Designing a nanobody against a plant dynein light chain

A protein surface that mixes greasy and charged side chains poses a chemical problem for a binder. Covering nonpolar groups releases water and is usually favorable, but covering a charge is costly unless a partner takes the water's place, and every side chain must also fit the room available. The target here, a dynein light chain from a flowering plant of the Pentapetalae, presents such a surface, and the binder is a nanobody of 112 residues. All structures and binding effects described here are computed, and none has been measured.

Target sequence: MLTVRILAADMPGFMQAHAFRCARTTLDSLEKFSSKHMAFNLKKEFDKGYGPAWHCIVGSSFGSFVTHSTGCFLYFSMDKLYILLFKTKVRSNAPH

Starting nanobody: EVQLVESGGGLVQAGGSLRLSCVASGISISGHRMAWYRQPPGNERDWVATIHDDESVYADSVKGRFTVSRDNAKNTLYLQMNSLEPEDTATYYCWDRENDIWGQGTLVTVSS

Predicted structure:
Amino acid sequence: MLTVRILAADMPGFMQAHAFRCARTTLDSLEKFSSKHMAFNLKKEFDKGYGPAWHCIVGSSFGSFVTHSTGCFLYFSMDKLYILLFKTKVRSNAPH
Amino acid sequence: EVQLVESGGGLVQAGGSLRLSCVASGISISGHRMAWYRQPPGNERDWVATIHDDESVYADSVKGRFTVSRDNAKNTLYLQMNSLEPEDTATYYCWDRENDIWGQGTLVTVSS
């Protein structure tokens, strides 16, 4: 059984639950684990559900220090995986 | 049949306010993650706000001006839009995330 541990959070509870389900579903669906695939799934789901720009880092050992939008930061572990998920503002000076 | 129907769109001058409604039929929206999206003319659909129970989160471009709310007794989702700007001009859609159902949209035009 994989235990989720919240290491740091600035995020509403329903969004945290969404991240945990997405990560668990990704692990359950993979015959061979890919940290890149998990990061992609989390980013994709959060961009869809809460607008861009989300970023996700998945690994067993890394340092990080990031600036994030208020209420849009989650750092958690699931077994030996560490998952950092956060949102930043999209620059609005690009044409279209 | 299950459907979401938006209403309340229209023409409003910059600085004005509108309240959008999204009425659900055939399902209850109680306990669902409900969202508002908007599609400006000629552009992709952008996320506006999400509400779950009494928690809500907003796109940075609308924080402090827009408020999402729900009335479970009326099975209705609302978007109160204040201090409207021409850049808010778009077709506004509601979305029920649990059922992956979209409304048909209501047009908001903000004139300068």
């Amino acid at each position: 059984m994989l235990t989720v541990r919240i290491l740091a959070a600035d995020m509403p509870g329903f969004m945290q639950a969404h991240a945990f389900r997405c990560a668990r579903t990704t692990l359950d669906s993979l015959e061979k684990f890919s940290s890149k695939h998990m990061a992609f799934n989390l980013k994709k789901e959060f961009d869809k559900g809460y607008g861009p720009a989300w970023h996700c880092i998945v690994g067993s050992s890394f340092g990080s220090f990031v600036t994030h939008s208020t209420g849009c930061f989650l750092y958690f572990s699931m077994d030996k995986l560490y998952i950092l998920l956060f949102k930043t503002k999209v620059r609005s000076n690009a044409p279209h | 049949e299950v459907q979401l129907v938006e209403s309340g769109g229209g023409l409003v001058q910059a600085g004005g306010s509108l309240r959008l409604s999204c009425v659900a039929s055939g399902i209850s929206i109680s306990g669902h993650r409900m969202a508002w999206y908007r599609q400006p003319p000629g552009n992709e659909r952008d996320w506006v706000a999400t509400i779950h129970d009494d928690e809500s989160v907003y796109a940075d471009s609308v924080k402090g001006r827009f408020t999402v709310s729900r009335d479970n007794a009326k099975n209705t989702l609302y978007l109160q839009m204040n201090s409207l700007e021409p850049e808010d001009t778009a077709t506004y859609y509601c979305w029920d995330r649990e059922n992956d159902i979209w409304g048909q949209g209501t047009l908001v035009t903000v004139s300068s």

Residues are numbered sequentially along each chain, without an antibody numbering scheme. The target's site includes Phe14, Met15, His18, Arg21, Glu45, Lys48, Gly49 and Tyr50 in helices, and Pro12, Gly51, Pro52, Cys72 and Lys89 in loops. The nanobody meets it with its three variable loops, CDR1 to CDR3, and part of its framework. Each variant makes one edit to the working design, the best one found up to that point, which at first is the starting nanobody.

The binder's Glu55, in CDR2, rests against the target's Pro12 and Phe14. How would E55D change predicted engagement with the target? It weakens it, and the edit is dropped. The variant has no reliable modelled placement. Aspartate keeps the charge but is one carbon shorter, so it may offer these nonpolar rings less to lean on.

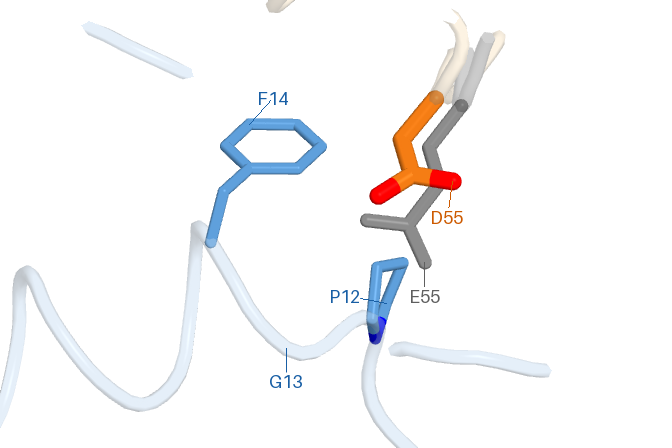
E55D beside the target's Pro12, Gly13 and Phe14, with the old side chain gray, the new one orange and target residues blue. Here and below, any dashes link polar atoms that lie close in one sampled model; only those that persist from model to model count as bonds in the text.

E55F puts an aromatic ring in place of the same glutamate next to Pro12 and Phe14. Is binding predicted to be lost? Yes, it declines, and Glu55 stays. The model cannot settle on an arrangement of the two proteins. A ring would seem to suit these neighbors, and the contacts do not explain why it fares worse in this design.

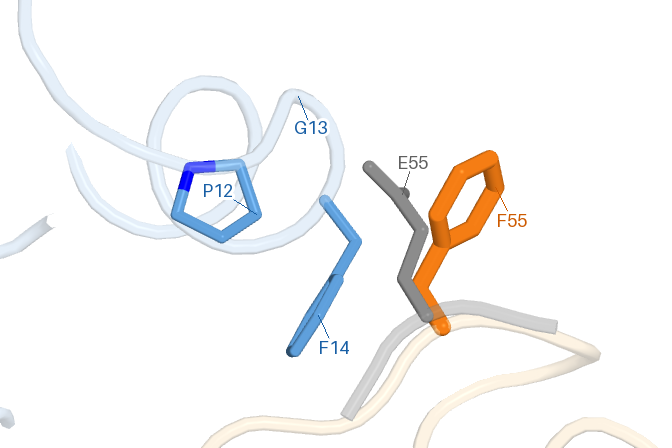
E55F near the target's Pro12, Gly13 and Phe14.

The binder's His52, also in CDR2, touches the target's Phe14. Estimate whether H52I improves, impairs or maintains binding. It likely impairs it, so histidine is kept. No dependable complex emerges. A small, flat ring may meet Phe14 in a way that branched isoleucine cannot copy.

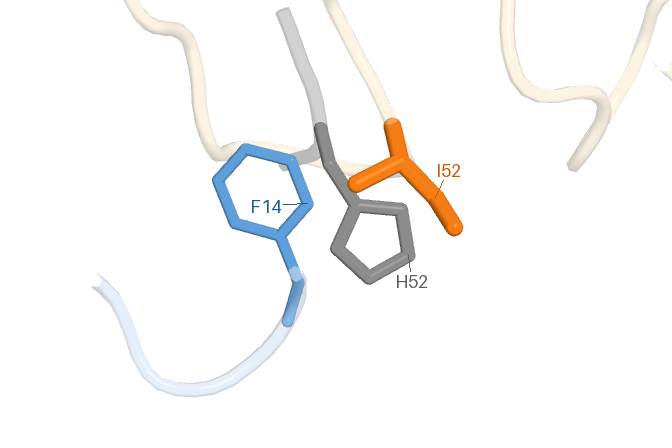
H52I next to the target's Phe14.

Thr50 of the binder's CDR2 lies against the target's Phe14 and Tyr50. True or false: T50V would outperform the working design in predicted binding. False, it would underperform, and it is set aside. Its position on the target is uncertain. Valine has almost the shape of threonine, with a methyl in place of the hydroxyl, which suggests that the hydroxyl matters.

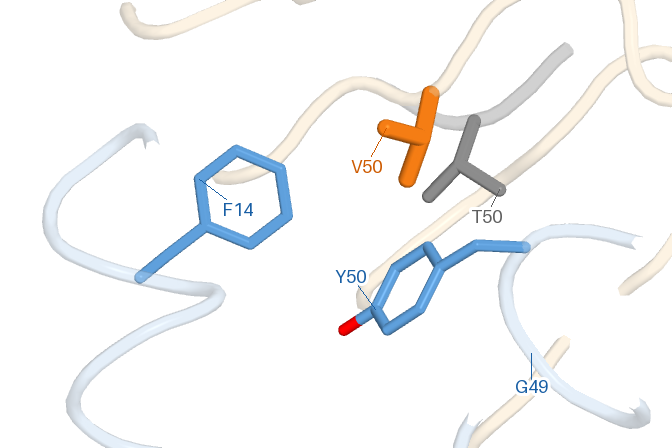
T50V with the target's Phe14, Gly49 and Tyr50.

What would T50H do to engagement, setting a polar ring where the binder's threonine meets Phe14 and Tyr50? It is predicted to weaken it, and Thr50 remains. Again the binding geometry is unresolved. Histidine can form hydrogen bonds, but it is bulkier and holds its polar atoms farther out, probably a poor match for this space.

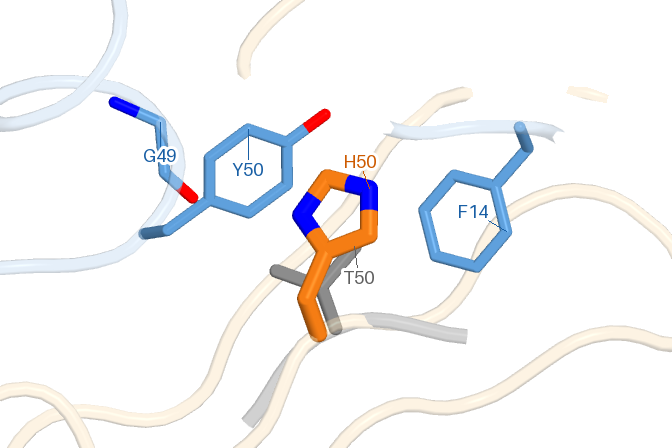
T50H with the target's Phe14, Gly49 and Tyr50.

E55L swaps the binder's glutamate beside Pro12 and Phe14 for a branched hydrocarbon. Is modelled binding lost? Yes, it declines, and the edit is discarded. With no trustworthy complex to inspect, the cause is unclear, but simply making this position greasier does not appear to be enough in the starting design.

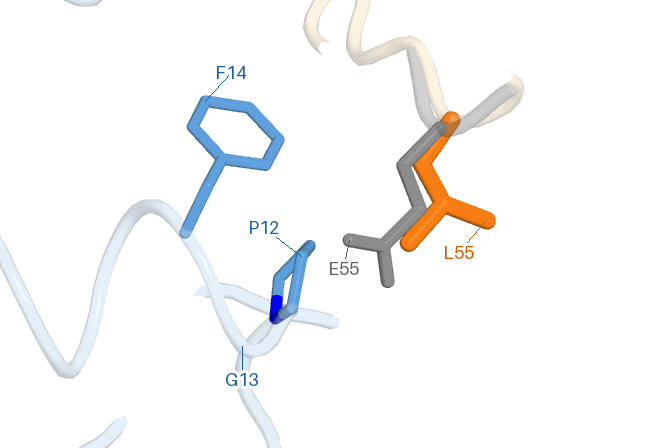
E55L laid onto the earlier design's pose, near the target's Pro12, Gly13 and Phe14.

The binder's Val57, in CDR2, contacts the target's Met15. Does V57I improve, impair or maintain predicted binding? It likely improves it, and V57I enters the working design. Ile57 keeps the Met15 contact and also reaches the target's Pro12, Gly71 and Cys72. One extra carbon plausibly fills spare room in a largely nonpolar corner while preserving valine's branching near the backbone.

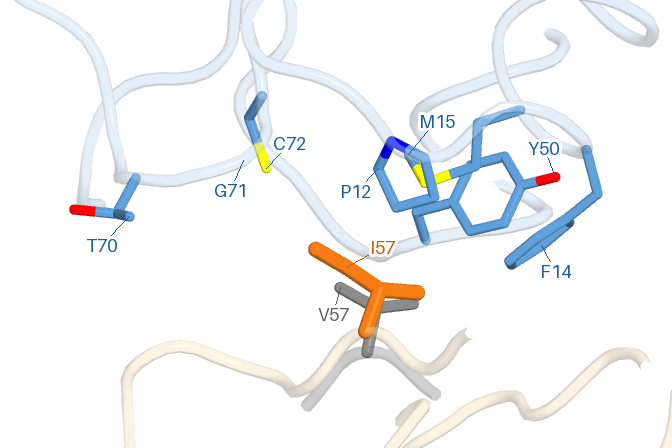
V57I among target residues including Pro12, Met15, Gly71 and Cys72.

With Ile57 in place, the binder's Thr50 touches the target's Phe14. True or false: T50S would beat the working design in computed binding. False, it would fall far short, so threonine stays. The variant finds no well-defined seat on the target. Serine retains the hydroxyl and loses the methyl, so alongside the valine result this suggests that both groups are needed.

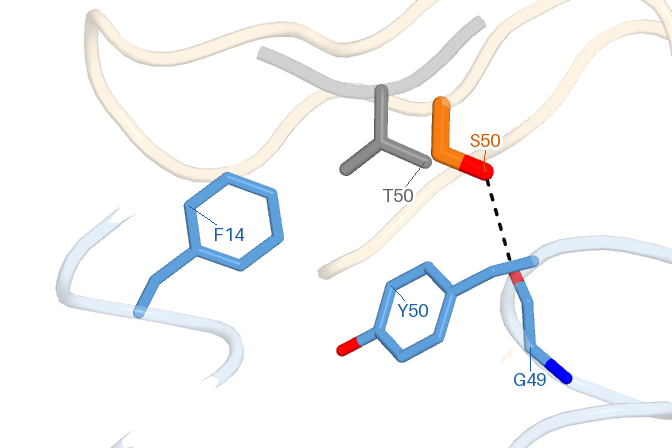
T50S with the target's Phe14, Gly49 and Tyr50.

How would H52Y, which enlarges the binder's ring against the target's Phe14, change engagement? The prediction is that it weakens it, and His52 is retained. Tyr52 still touches Phe14, so the contacts do not account for the decline. Histidine's compact size or its ring nitrogens may supply something that both tyrosine and isoleucine lack.

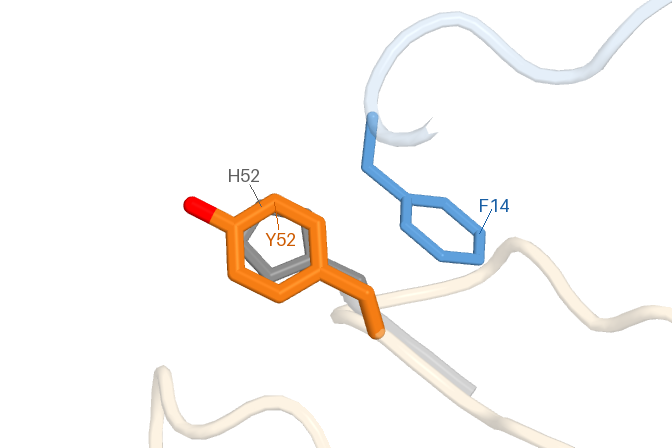
H52Y next to the target's Phe14.

The binder's Arg97, in CDR3, forms a salt bridge with the target's Glu45. Is binding lost with R97G? No, predicted binding is roughly preserved, and with no clear gain the working design keeps arginine. Gly97 makes no lasting contact, and the interface rearranges. The binder's Arg33 now meets His18, its Trp95 meets Lys48, and its Thr50 hydrogen-bonds to the Gly49 backbone. Meanwhile its Glu55 leaves Pro12, Ile57 leaves Gly71, and Asp60 loses a hydrogen bond to the target's Ser69. These changes may offset one another, or the salt bridge may be worth little because water competes for both charges.

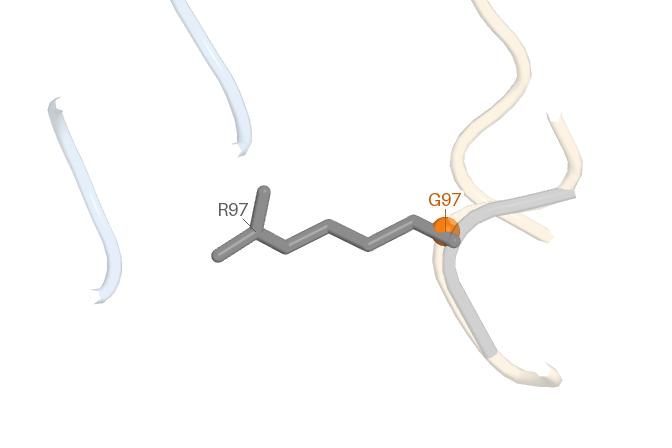
R97G, with the old binder laid onto the new pose and no target residue close enough to be drawn.

In the working design, the binder's Glu55 touches Pro12 and Phe14 and hydrogen-bonds to the backbone of the target's Gly13 and Phe14. Estimate whether E55P improves, impairs or maintains binding. It likely impairs it severely, and is not carried forward. No credible docking results. Proline cannot reproduce those hydrogen bonds, and its ring constrains the backbone, which may distort CDR2.

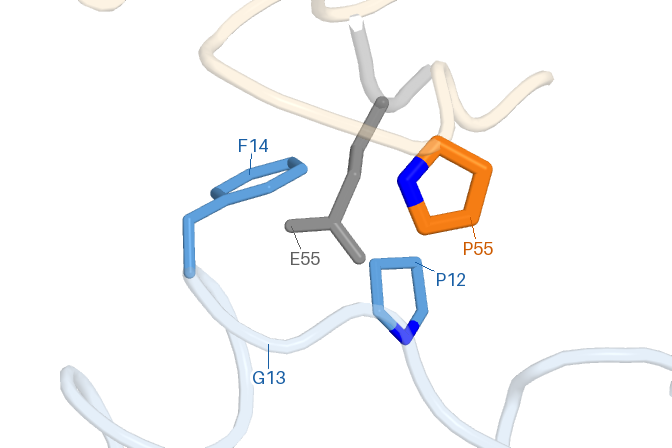
E55P laid onto the earlier design's pose, near the target's Pro12, Gly13 and Phe14.

The binder's Ile57 sits against the target's Pro12, Met15, Gly71 and Cys72. True or false: I57W would outperform the working design in modelled binding. False, it would do far worse, and isoleucine stays. The model gives the variant no firm position. A corner with room for one added carbon probably cannot take tryptophan's double ring.

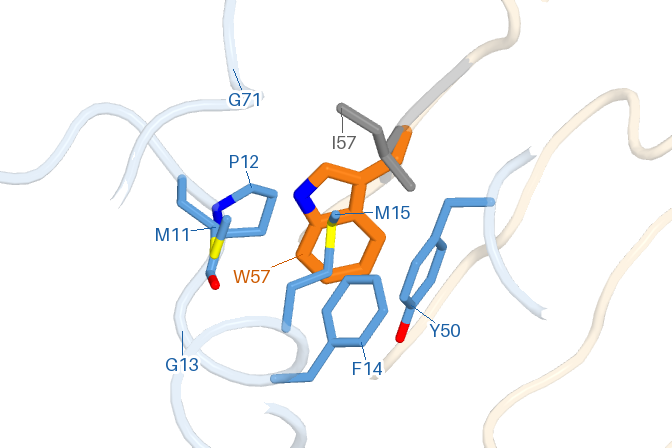
I57W laid onto the earlier design's pose, among target residues including Pro12, Phe14, Met15 and Gly71.

How would engagement change if T50Y replaced the binder's threonine beside the target's Phe14? It is predicted to weaken greatly, so the working design is unchanged. The complex is poorly defined. Tyrosine has a hydroxyl, but carries it at the far end of a large ring that likely crowds the target.

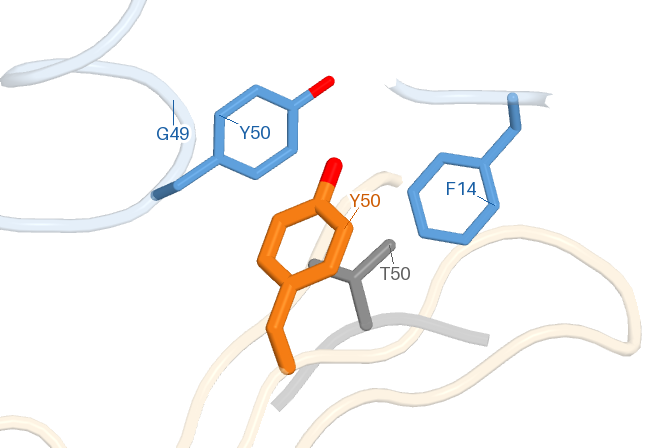
T50Y with the target's Phe14, Gly49 and Tyr50.

The binder's Arg33, in CDR1, touches the target's Phe14 and lies near its Arg21, another positive charge. Is binding lost with R33L? No, a gain is predicted, and R33L joins V57I in the working design. Leu33 lies against the target's Tyr50. The binder's Thr50 gains a hydrogen bond to the Gly49 backbone, and its Trp95 settles against Lys48 and Gly49. In exchange, Thr50 leaves Phe14, and the binder's Glu55 loses both Pro12 and its hydrogen bond to Gly13. A compact, neutral side chain probably relieves repulsion and lets the nanobody shift toward the target's Lys48 to Tyr50 stretch.

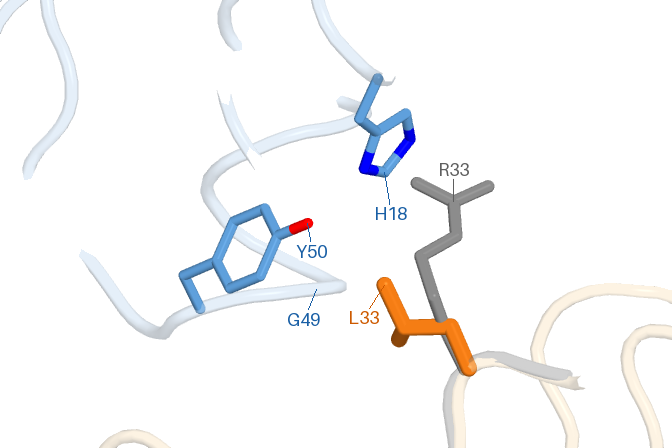
R33L, with the old binder laid onto the new pose, near the target's His18, Gly49 and Tyr50.

The binder's Ser28, in CDR1, has no persistent contact with the target. Would S28T improve, impair or maintain binding? It likely maintains it, and the edit is not adopted. Thr28 also stays clear of the target, so its added methyl presumably has nothing to act on.

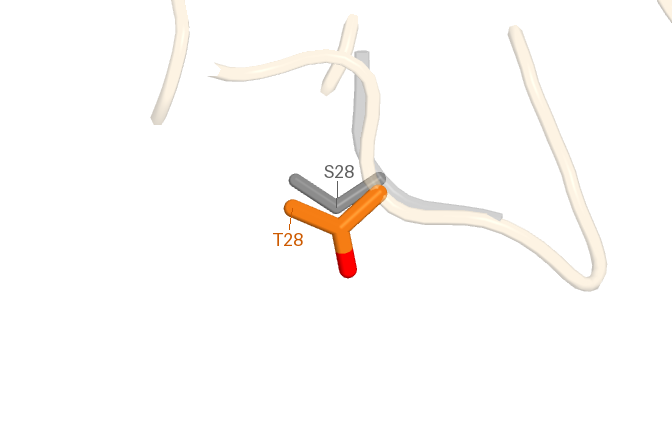
S28T, with no target residue close enough to be drawn.

The binder's Glu55 now touches only the target's Phe14. True or false: E55F, made alongside Leu33 and Ile57, would outperform the working design in predicted binding. True, it would, and it is carried forward. Phe55 contacts Pro12, Phe14 and Met15, while Ile57 gives up Met15. The binder's Leu33 also gains Gly49, and its framework Trp47 gains Pro52. The same edit did worse in the starting nanobody, so its value depends on context. The shifted interface may now leave room for a ring on this nonpolar patch, though these variants do not show whether that requires Leu33, Ile57 or both.

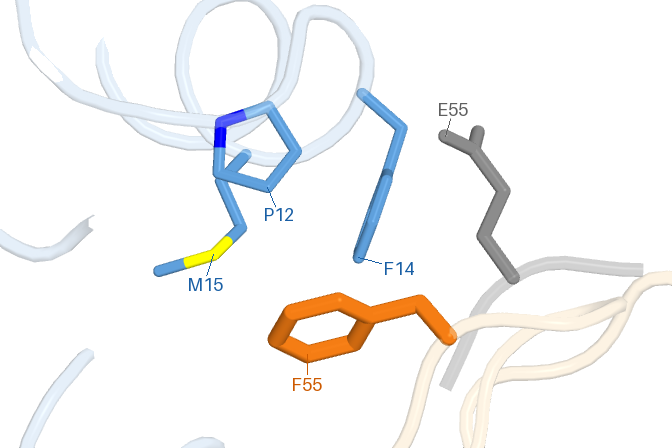
E55F against the target's Pro12, Phe14 and Met15.

The binder's Thr50 hydrogen-bonds to the backbone of the target's Gly49 and rests against its Tyr50. How would T50W alter engagement? It weakens it sharply in the prediction, and Thr50 is kept. No convincing bound arrangement appears. Tryptophan removes the hydroxyl and adds great bulk, consistent with a tight space that suits threonine's size and polarity together.

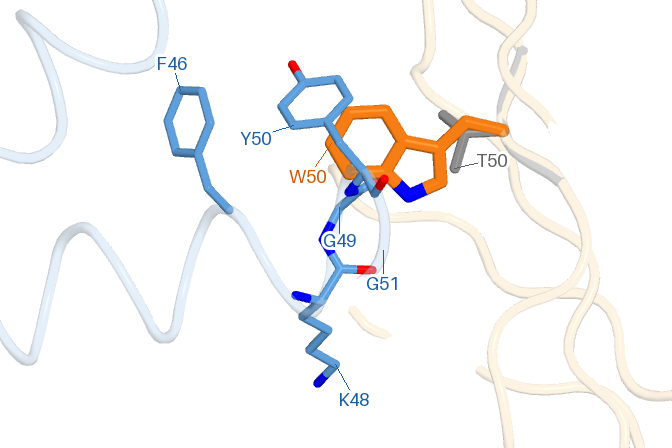
T50W laid onto the earlier design's pose, near target residues including Lys48, Gly49, Tyr50 and Gly51.

The binder's Leu33 nestles against the target's Gly49 and Tyr50. Is computed binding lost with L33Y? Yes, it declines steeply, and leucine stays. The variant cannot be placed with any assurance. Tyrosine is neutral too, so removing arginine's charge is apparently insufficient, and a long, rigid ring may not fit so close to the target's backbone.

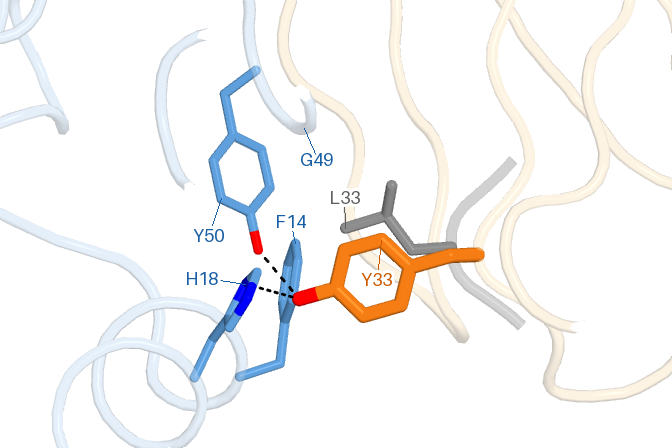
L33Y near the target's Phe14, His18, Gly49 and Tyr50.

The best design overall carries R33L, E55F and V57I. It is predicted to bind far better than the starting nanobody, and its interface is modelled with confidence.

Final nanobody: EVQLVESGGGLVQAGGSLRLSCVASGISISGHLMAWYRQPPGNERDWVATIHDDFSIYADSVKGRFTVSRDNAKNTLYLQMNSLEPEDTATYYCWDRENDIWGQGTLVTVSS

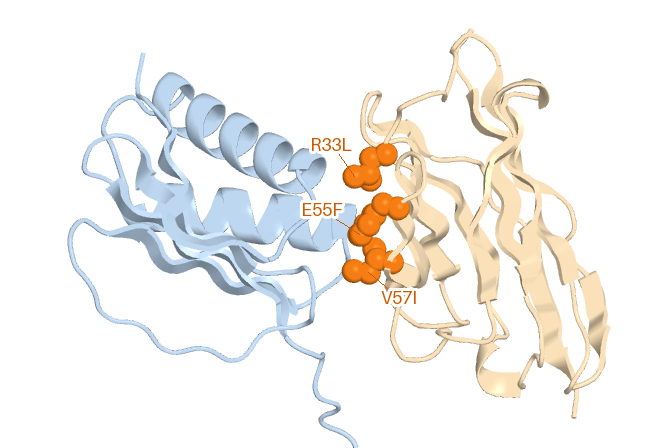
The whole final complex, with the target pale blue, the binder pale orange and the side chains that differ from the start as orange spheres.

For this target, the predictions favor closely fitted cover over two patches. At the target's Pro12, Phe14 and Met15, they favor histidine at binder position 52 and, once Leu33 and Ile57 are present, phenylalanine at 55. Isoleucine is preferred at 57, although it is not among the final design's contacts. Along the target's Lys48 to Pro52, they favor a medium, neutral leucine at binder position 33 and threonine at 50, which offers both a hydroxyl and a methyl and does better than every replacement tried.

The binder's Trp47 and Trp95 also cover that stretch, and its Tyr37 hydrogen-bonds to the Lys48 backbone. Salt bridges join its Asp60 to Lys89, Asp100 to Lys48 and Arg97 to Glu45, with Arg97 also bonding to His18 while lying near the like-charged Arg21. Of these supporting residues only Arg97 was edited, and it appeared dispensable at that stage.

The predictions argue against arginine or tyrosine at binder position 33, any of the tested departures from Thr50 or His52, proline at 55 and tryptophan at 57. They also favor retesting a chemically sensible edit after its neighbors change.